# Nanobody replacements at the surface of a TlpA family disulfide reductase

This site posed a mixed chemical problem: a binder had to cover exposed tryptophan, phenylalanine and proline rings while finding partners for the polar groups around them, mostly on loops. The target was a TlpA family protein disulfide reductase from Carboxylicivirga. All structures and outcomes here were computed, and no affinity was measured.

Target sequence: MLAQEVENITISQLKERVAAGADTLYVINFWATWCHPCVEELPIFESDEVQQLGSNLKVLLVSLDFKSQKEKQLLPFLSKRQIKPEVVLLDERNPNEWIDKIDATWSGAIPATVVYHQKKKAFHEGEMDVPSLLELISNVQ

Starting nanobody: QVQLVESGGGLVQAGGSLRLSCAASGSTSGILRTGWYRQAPGKQRELVAAITSLGYIDYADSVKGRFTLSRDNAKNTVYLQMNSLKPEDTAVYYCNVLADRLYWGQGTQVTVSS

The predicted pose of the binder on its target:
């Protein structure tokens, strides 16, 4: 059984969602089912320490899995792992055009995490643990 | 760091075939995805085909059935076999590797004459 429906989303649509979110703290993680270090870090986003930050927290997992593999690979993965945060599938054709829209310092490697709160942004490329995620979040509060 | 060497481009008549190669060297153990993009004059760069570390392969709709992506892990090389070539396949083809960062090749020209 599938845990959730997965919307296809562009970076522009993602940014529109963040802008519309008022006081929401967005924690946005770029990952893929074929990225072993991405998968290993997923539990940190549901950790007690992160969830204790308040009811205005929104975690969004942005998958770089192929659109053609959504039904065969992504959705079964989400169901088997019982992934609870919202997952969206990135719908972008050219990495040279969208990676910079997230952060000019981003090489495009995953995992990568961006946090947004009230027009503040902080970005991290690479694996994290709970302390480093909390530090990243502190930069936008 | 990863270095990429692309080869196999050139001029071919419509209906012909070419095989592109992308050989990776250096710190190759962390490669998560390898693929080919192409850019025709005045157009946006677009995905042609890509293969992930787990063996999942995706093709652009415009090349399905004509192009085949394969991988030789011993040589860290990905091949794009391009059959039934059309003039609209004319473009610079770029190898792209996702690893510790995103790497691009310098590009190889493919020109398909009518």
């Amino acid at each position: 059984m599938l845990a959730q429906e997965v919307e296809n989303i562009t970076i522009s649509q993602l940014k529109e969602r963040v802008a519309a979110g008022a006081d929401t703290l967005y924690v946005i993680n770029f990952w893929a089912t074929w990225c072993h270090p991405c998968v290993e870090e997923l539990p940190i986003f549901e950790s007690d320490e992160v969830q204790q930050l308040g009811s205005n927290l929104k975690v969004l997992l942005v998958s770089l899995d192929f659109k053609s593999q959504k039904e065969k690979q992504l959705l079964p993965f989400l169901s088997k792992r019982q992934i609870k945060p919202e997952v969206v599938l990135l719908d972008e054709r050219n990495p040279n055009e969208w990676i910079d829209k997230i952060d000019a310092t981003w090489s495009g490697a995953i995992p990568a995490t961006v946090v947004y709160h009230q027009k503040k942004k902080a970005f991290h490329e690479g694996e994290m643990d709970v302390p480093s995620l909390l530090e990243l979040i502190s930069n936008v509060q | 760091q990863v270095q990429l060497v692309e080869s196999g481009g050139g001029l071919v008549q419509a209906g012909g075939s070419l095989r592109l190669s992308c050989a990776a060297s250096g710190s190759t153990s962390g490669i998560l995805r390898t693929g080919w993009y192409r850019q025709a004059p005045g157009k946006q760069r677009e995905l042609v085909a890509a293969i992930t570390s787990l063996g999942y392969i995706d093709y652009a709709d415009s090349v399905k059935g004509r192009f085949t992506l394969s991988r030789d892990n011993a040589k860290n090389t990905v091949y794009l076999q391009m059959n039934s070539l059309k003039p609209e396949d004319t473009a610079v083809y770029y190898c792209n590797v996702l690893a510790d960062r995103l790497y691009w090749g310098q590009g190889t020209q493919v020109t398909v004459s009518s």

Numbering is sequential along each chain rather than by an antibody scheme. In the starting model, CDR1 and CDR2 surrounded target Trp34 and Phe66, CDR3 reached target Ser107, and the framework met target Pro95 to Glu97. Each variant carried binder replacements made on the baseline, the best design up to that point.

## Leu32 to Val, Thr52 to Trp, Arg101 to His

This variant came out far behind in the prediction and had no reliable pose. Binder Leu32 had rested against target Trp34 and Cys35, and binder Thr52 against target Trp34 and Phe66, while position 101 made little contact. An indole at 52 may have crowded the target's rings, but its effect was not isolated.

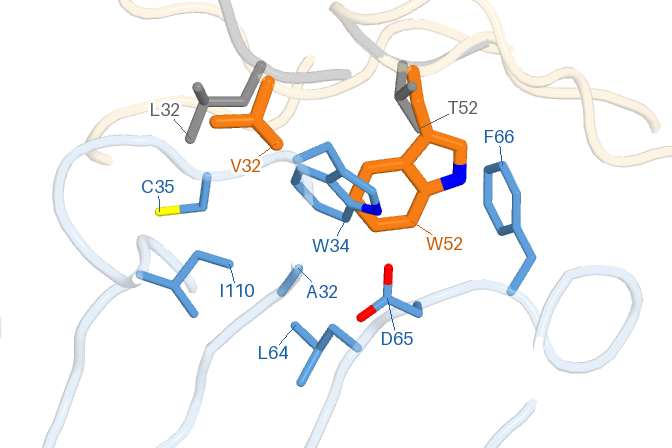
Thr52 to Trp and Leu32 to Val are overlaid on the earlier pose, with old side chains gray, new ones orange, and target residues, including Trp34, Cys35 and Phe66, blue. Each close-up shows one of several predicted models, with close polar atoms joined by dashes; a bond that most other predictions lack is treated as absent in the text.

## Thr52 to Asn

Alone, this replacement heavily underperformed in silico, leaving the binder's placement uncertain. Asparagine is more polar than threonine and lacks its methyl group, so it probably suited the space beside target Trp34 and Phe66 poorly.

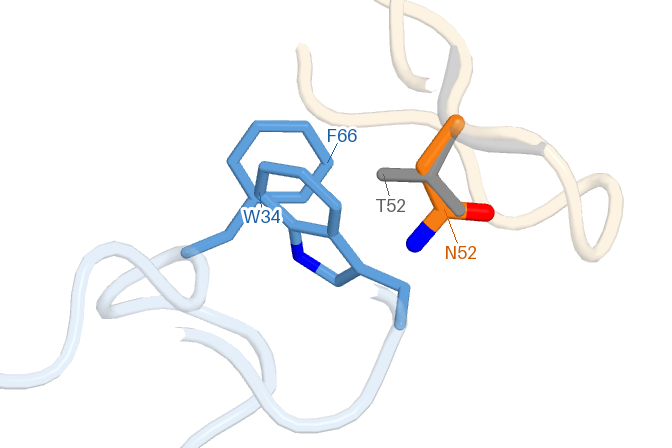
Thr52 to Asn is overlaid on the earlier pose beside target Trp34 and Phe66.

## Arg101 to Asn

The variant came out ahead in the prediction and became the baseline. Arginine had only grazed target Ser107 and Ala109, whereas asparagine settled against that serine. A shorter, neutral side chain seemed to fit this loop more easily.

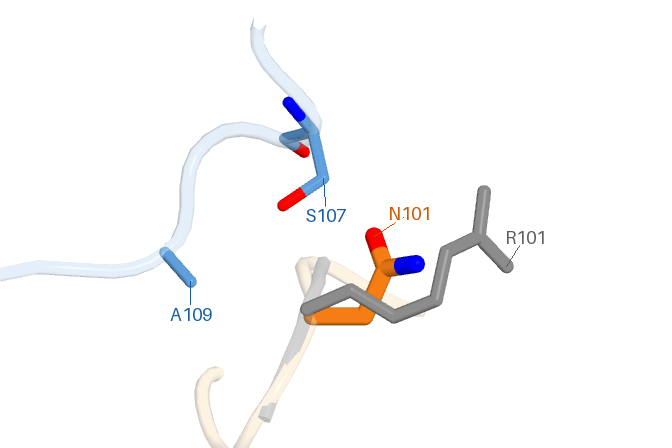
Arg101 to Asn is shown with target Ser107 and Ala109.

## Ser53 to Lys, Tyr56 to Leu, Asn101 to Glu

The prediction put this combination far behind, with no dependable pose. Binder Ser53 had hydrogen-bonded to the backbone of target Trp34, and binder Tyr56 to target Gln73. Removing those hydroxyls, or adding charge beside target Trp34 and Ser107, could have contributed.

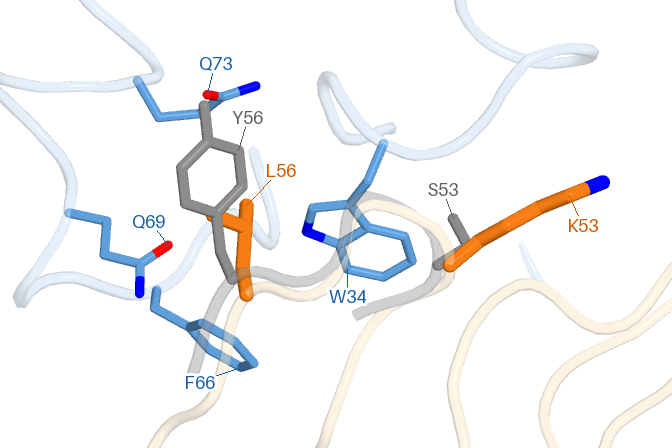
Tyr56 to Leu and Ser53 to Lys appear with target Trp34, Phe66, Gln69 and Gln73.

## Ile57 to Tyr

Tyrosine here underperformed by a wide margin in silico, and the complex could not be modelled with confidence. Isoleucine had bonded to target Gln69 through its backbone, which tyrosine shares, so the contact alone did not explain the loss.

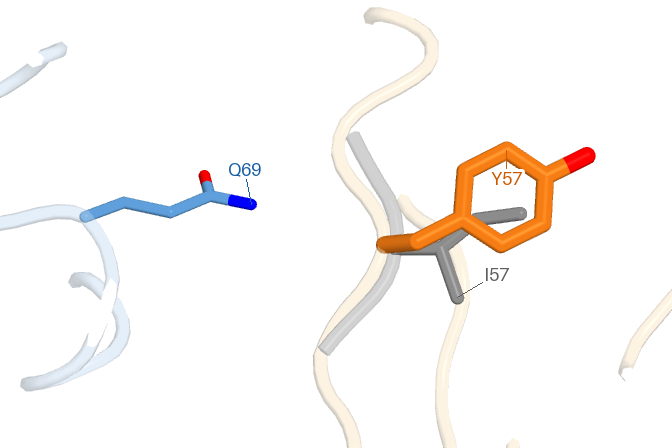
Ile57 to Tyr is superimposed on the earlier pose near target Gln69.

## Leu32 to Asn, Arg33 to Tyr, Leu102 to Ala

Together these outperformed the baseline in silico, and all were carried forward. Binder Asn32 kept contact with target Trp34 but not Cys35. Binder Tyr33 met target Trp34 and Phe66 as arginine had, now offering ring against ring. At 102, leucine's packing against target Pro95 and Gly108 gave way to contact and a backbone hydrogen bond with target Ser107.

Binder Leu98 drew back from target Trp34 and Ile110, and binder Asn101 stopped packing against target Ser107. Aromatic pairing or the backbone bond may have outweighed those losses, though no single replacement could be credited.

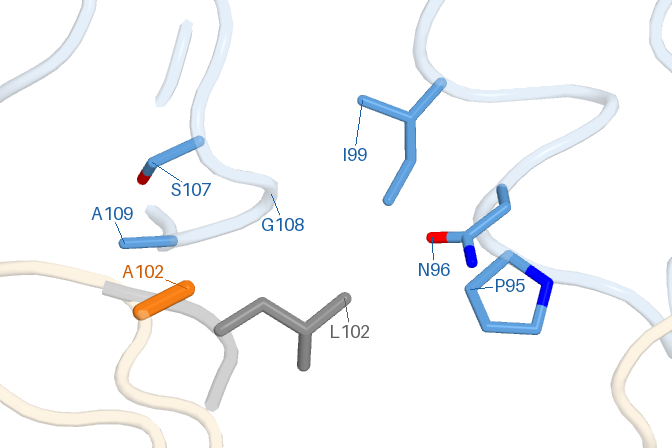
Leu102 to Ala is shown among target Pro95, Asn96, Ser107 and Gly108.

## Thr52 to Ser, Leu98 to Tyr, Ala102 to Trp

This set fell far behind in the prediction and yielded no trustworthy pose. Serine removed a methyl group beside target Trp34 and Phe66, while large rings arrived near the target's Ser107 to Ala109 loop. Lost packing and crowding were both plausible causes.

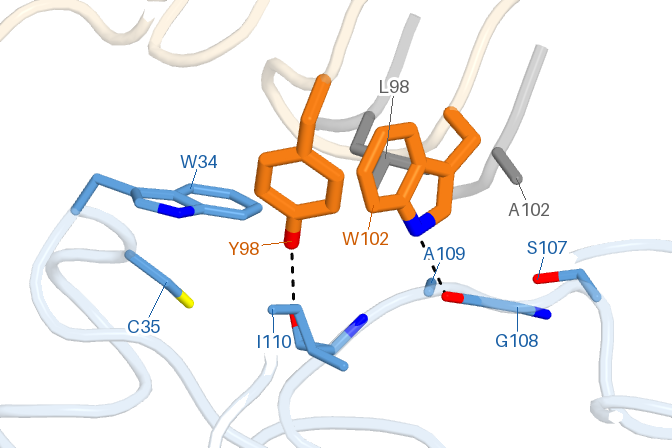
Ala102 to Trp and Leu98 to Tyr appear with target Trp34, Cys35 and Ser107 to Ile110.

## Asn32 to Trp

In silico, the variant underperformed severely, and its pose was unresolved. Asparagine, like leucine before it, had lain against target Trp34. Since both polar and nonpolar residues had been accommodated, tryptophan's bulk was the likelier problem.

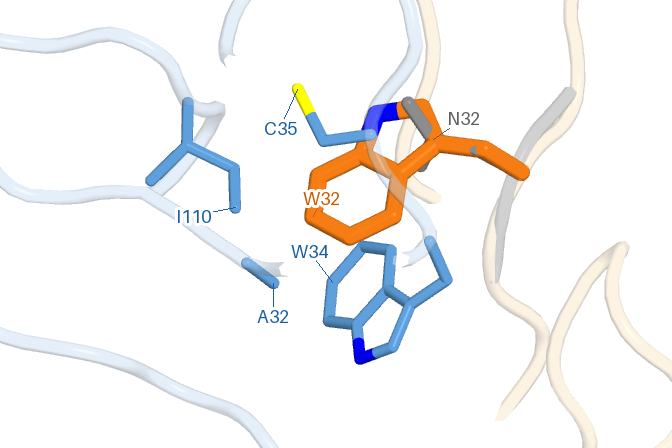
Asn32 to Trp is overlaid on the earlier pose near target Trp34, Cys35 and Ile110.

## Ala50 to Thr, Tyr56 to Ser, Asn101 to Lys

These replacements came out far behind in the prediction, without a reliable pose. They enlarged an alanine touching target Phe66, removed a ring spanning target Phe66, Gln69 and Gln73, and replaced an amide bonded to target Ser107. Any of these might have disturbed the fit.

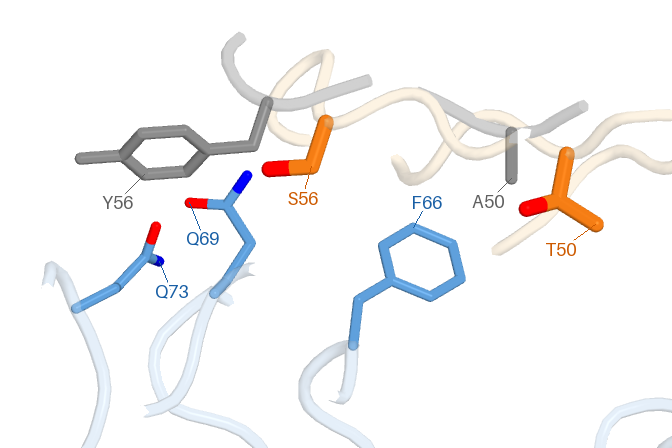
Tyr56 to Ser and Ala50 to Thr are shown with target Phe66, Gln69 and Gln73.

## Asp58 to Glu, Asp100 to Glu, Asn101 to Tyr

The prediction placed this variant ahead, making it the baseline. Binder Glu58 preserved aspartate's contact with target Phe66 and hydrogen bond to target Ser68, and binder Glu100 remained peripheral. Binder Tyr101 traded a hydrogen bond to target Ser107 for packing against it, while binder Arg45 gained contact with target Asn96. The added packing may have helped, but the replacements were not tested separately.

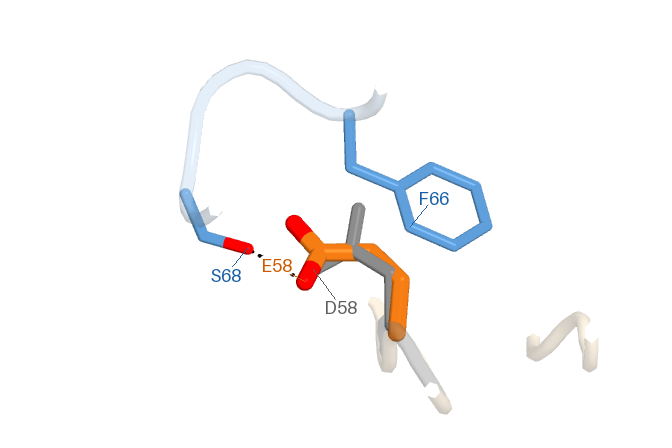
Asp58 to Glu appears beside target Phe66 and Ser68.

## Tyr56 to Phe, Ala99 to Leu, Glu100 to Ala

The trio greatly underperformed in silico. Binder Phe56 still lay against target Gln69 and Gln73 but lost the hydrogen bond to the latter, and positions 99 and 100 stayed marginal. Elsewhere, contacts with target Trp34 and Cys35 grew, but binder Tyr37 left target Pro95, binder Arg45 left target Asn96, and binder Ala102 lost its backbone bond to target Ser107. This suggested a shift across the whole interface.

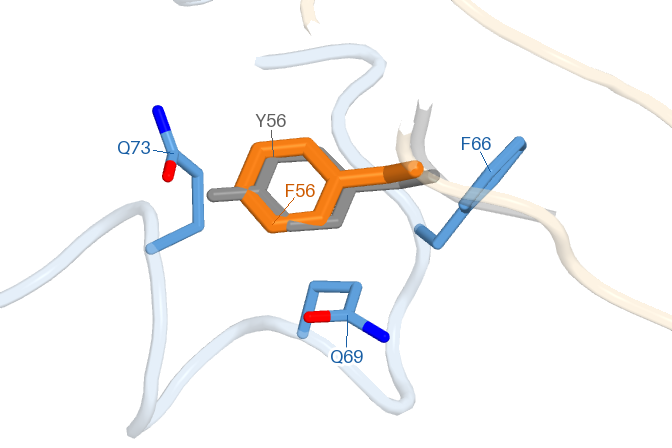
Tyr56 to Phe is shown with target Phe66, Gln69 and Gln73.

## Ala102 to Ile

This single replacement landed far behind in the prediction. Isoleucine still touched target Ser107 but lost the backbone bond to it and the contact with target Gly108. Binder Gln44 and Arg45 also lost their interactions with target Glu97 and Asn96. The branched side chain probably held the backbone away from the loop and displaced the framework.

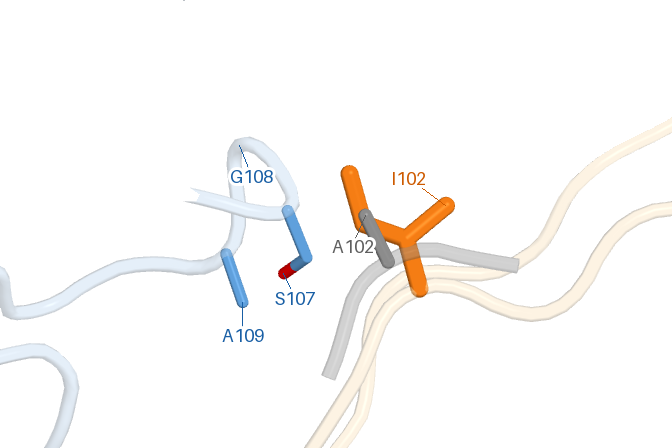
Ala102 to Ile appears with target Ser107, Gly108 and Ala109.

## Asn32 to Tyr, Ala50 to Trp, Ser53 to Phe

With these replacements the design underperformed drastically in silico and found no convincing pose. The smaller residues had fitted against target Trp34 and Phe66, with serine bonding to the tryptophan's backbone. The added rings likely overfilled that space.

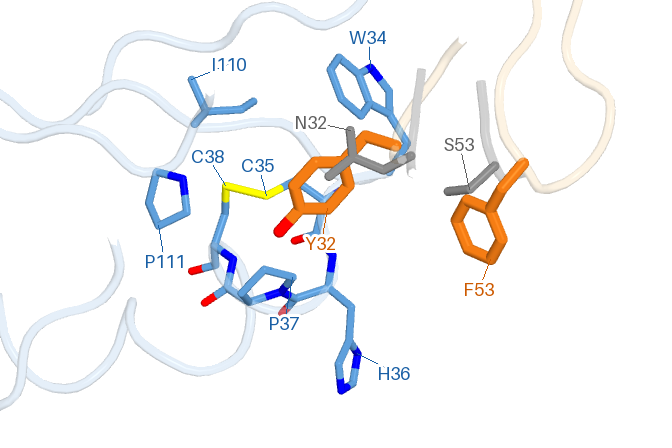
Asn32 to Tyr and Ser53 to Phe are superimposed on the earlier pose near target Trp34 to Cys38.

## Leu54 to Tyr, Glu58 to Ala, Ala102 to Leu

The variant trailed far behind in the prediction, its pose uncertain. It enlarged a residue touching target Trp34, removed the carboxylate bonded to target Ser68, and restored bulk beside target Ser107. The last change echoed isoleucine at 102, though the causes could not be separated.

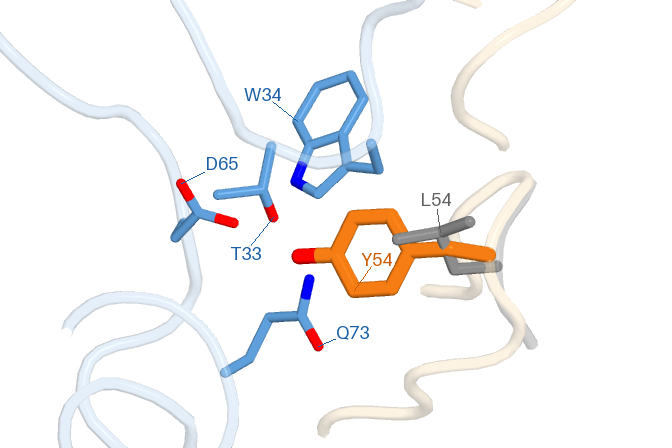
Leu54 to Tyr is overlaid on the earlier pose near target Thr33, Trp34, Asp65 and Gln73.

## Tyr56 to His

Histidine came out about level in the prediction, and the baseline kept tyrosine. The new ring retained contact with target Gln69 and Gln73 and added target Phe66, but lost the hydrogen bond to target Gln73. That bond therefore appeared dispensable, or replaceable by packing.

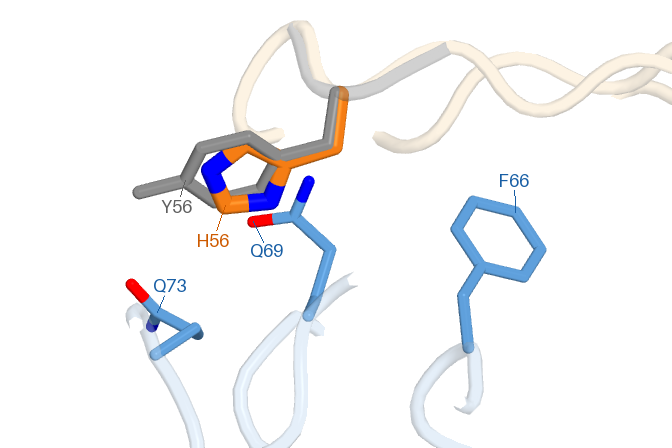
Tyr56 to His is shown beside target Phe66, Gln69 and Gln73.

## The resulting design

The best design combined Leu32 to Asn, Arg33 to Tyr, Asp58 to Glu, Asp100 to Glu, Arg101 to Tyr (by way of Asn) and Leu102 to Ala. It far outperformed the starting nanobody in silico, with a confidently modelled interface.

Final sequence: QVQLVESGGGLVQAGGSLRLSCAASGSTSGINYTGWYRQAPGKQRELVAAITSLGYIEYADSVKGRFTLSRDNAKNTVYLQMNSLKPEDTAVYYCNVLAEYAYWGQGTQVTVSS

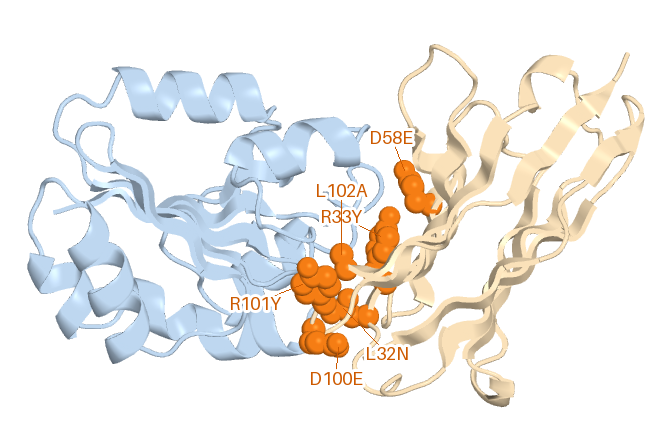
The whole final complex is shown with the target pale blue, the binder pale orange, and side chains that differ from the start as orange spheres.

## What the target favored in a binder

The predictions favored a close fit around target Trp34 and Phe66, built from binder Tyr33 and Leu54 with compact residues at 32, 50, 52 and 53. Alongside, they accepted tyrosine or histidine at 56, and an acidic residue at 58 bonded to target Ser68. At the target's Ser107 loop, they favored neutral asparagine or tyrosine at 101 and a small alanine at 102. Binder framework residues Tyr37, Gln44, Arg45 and Trp104 completed the modelled interface at target Pro95 to Glu97.

The clearest things to avoid, each tested alone, were tryptophan at 32, asparagine at 52, tyrosine at 57 and isoleucine at 102. The predictions also disfavored larger residues at 50, 53, 54 and 98, although that evidence came only from combined replacements.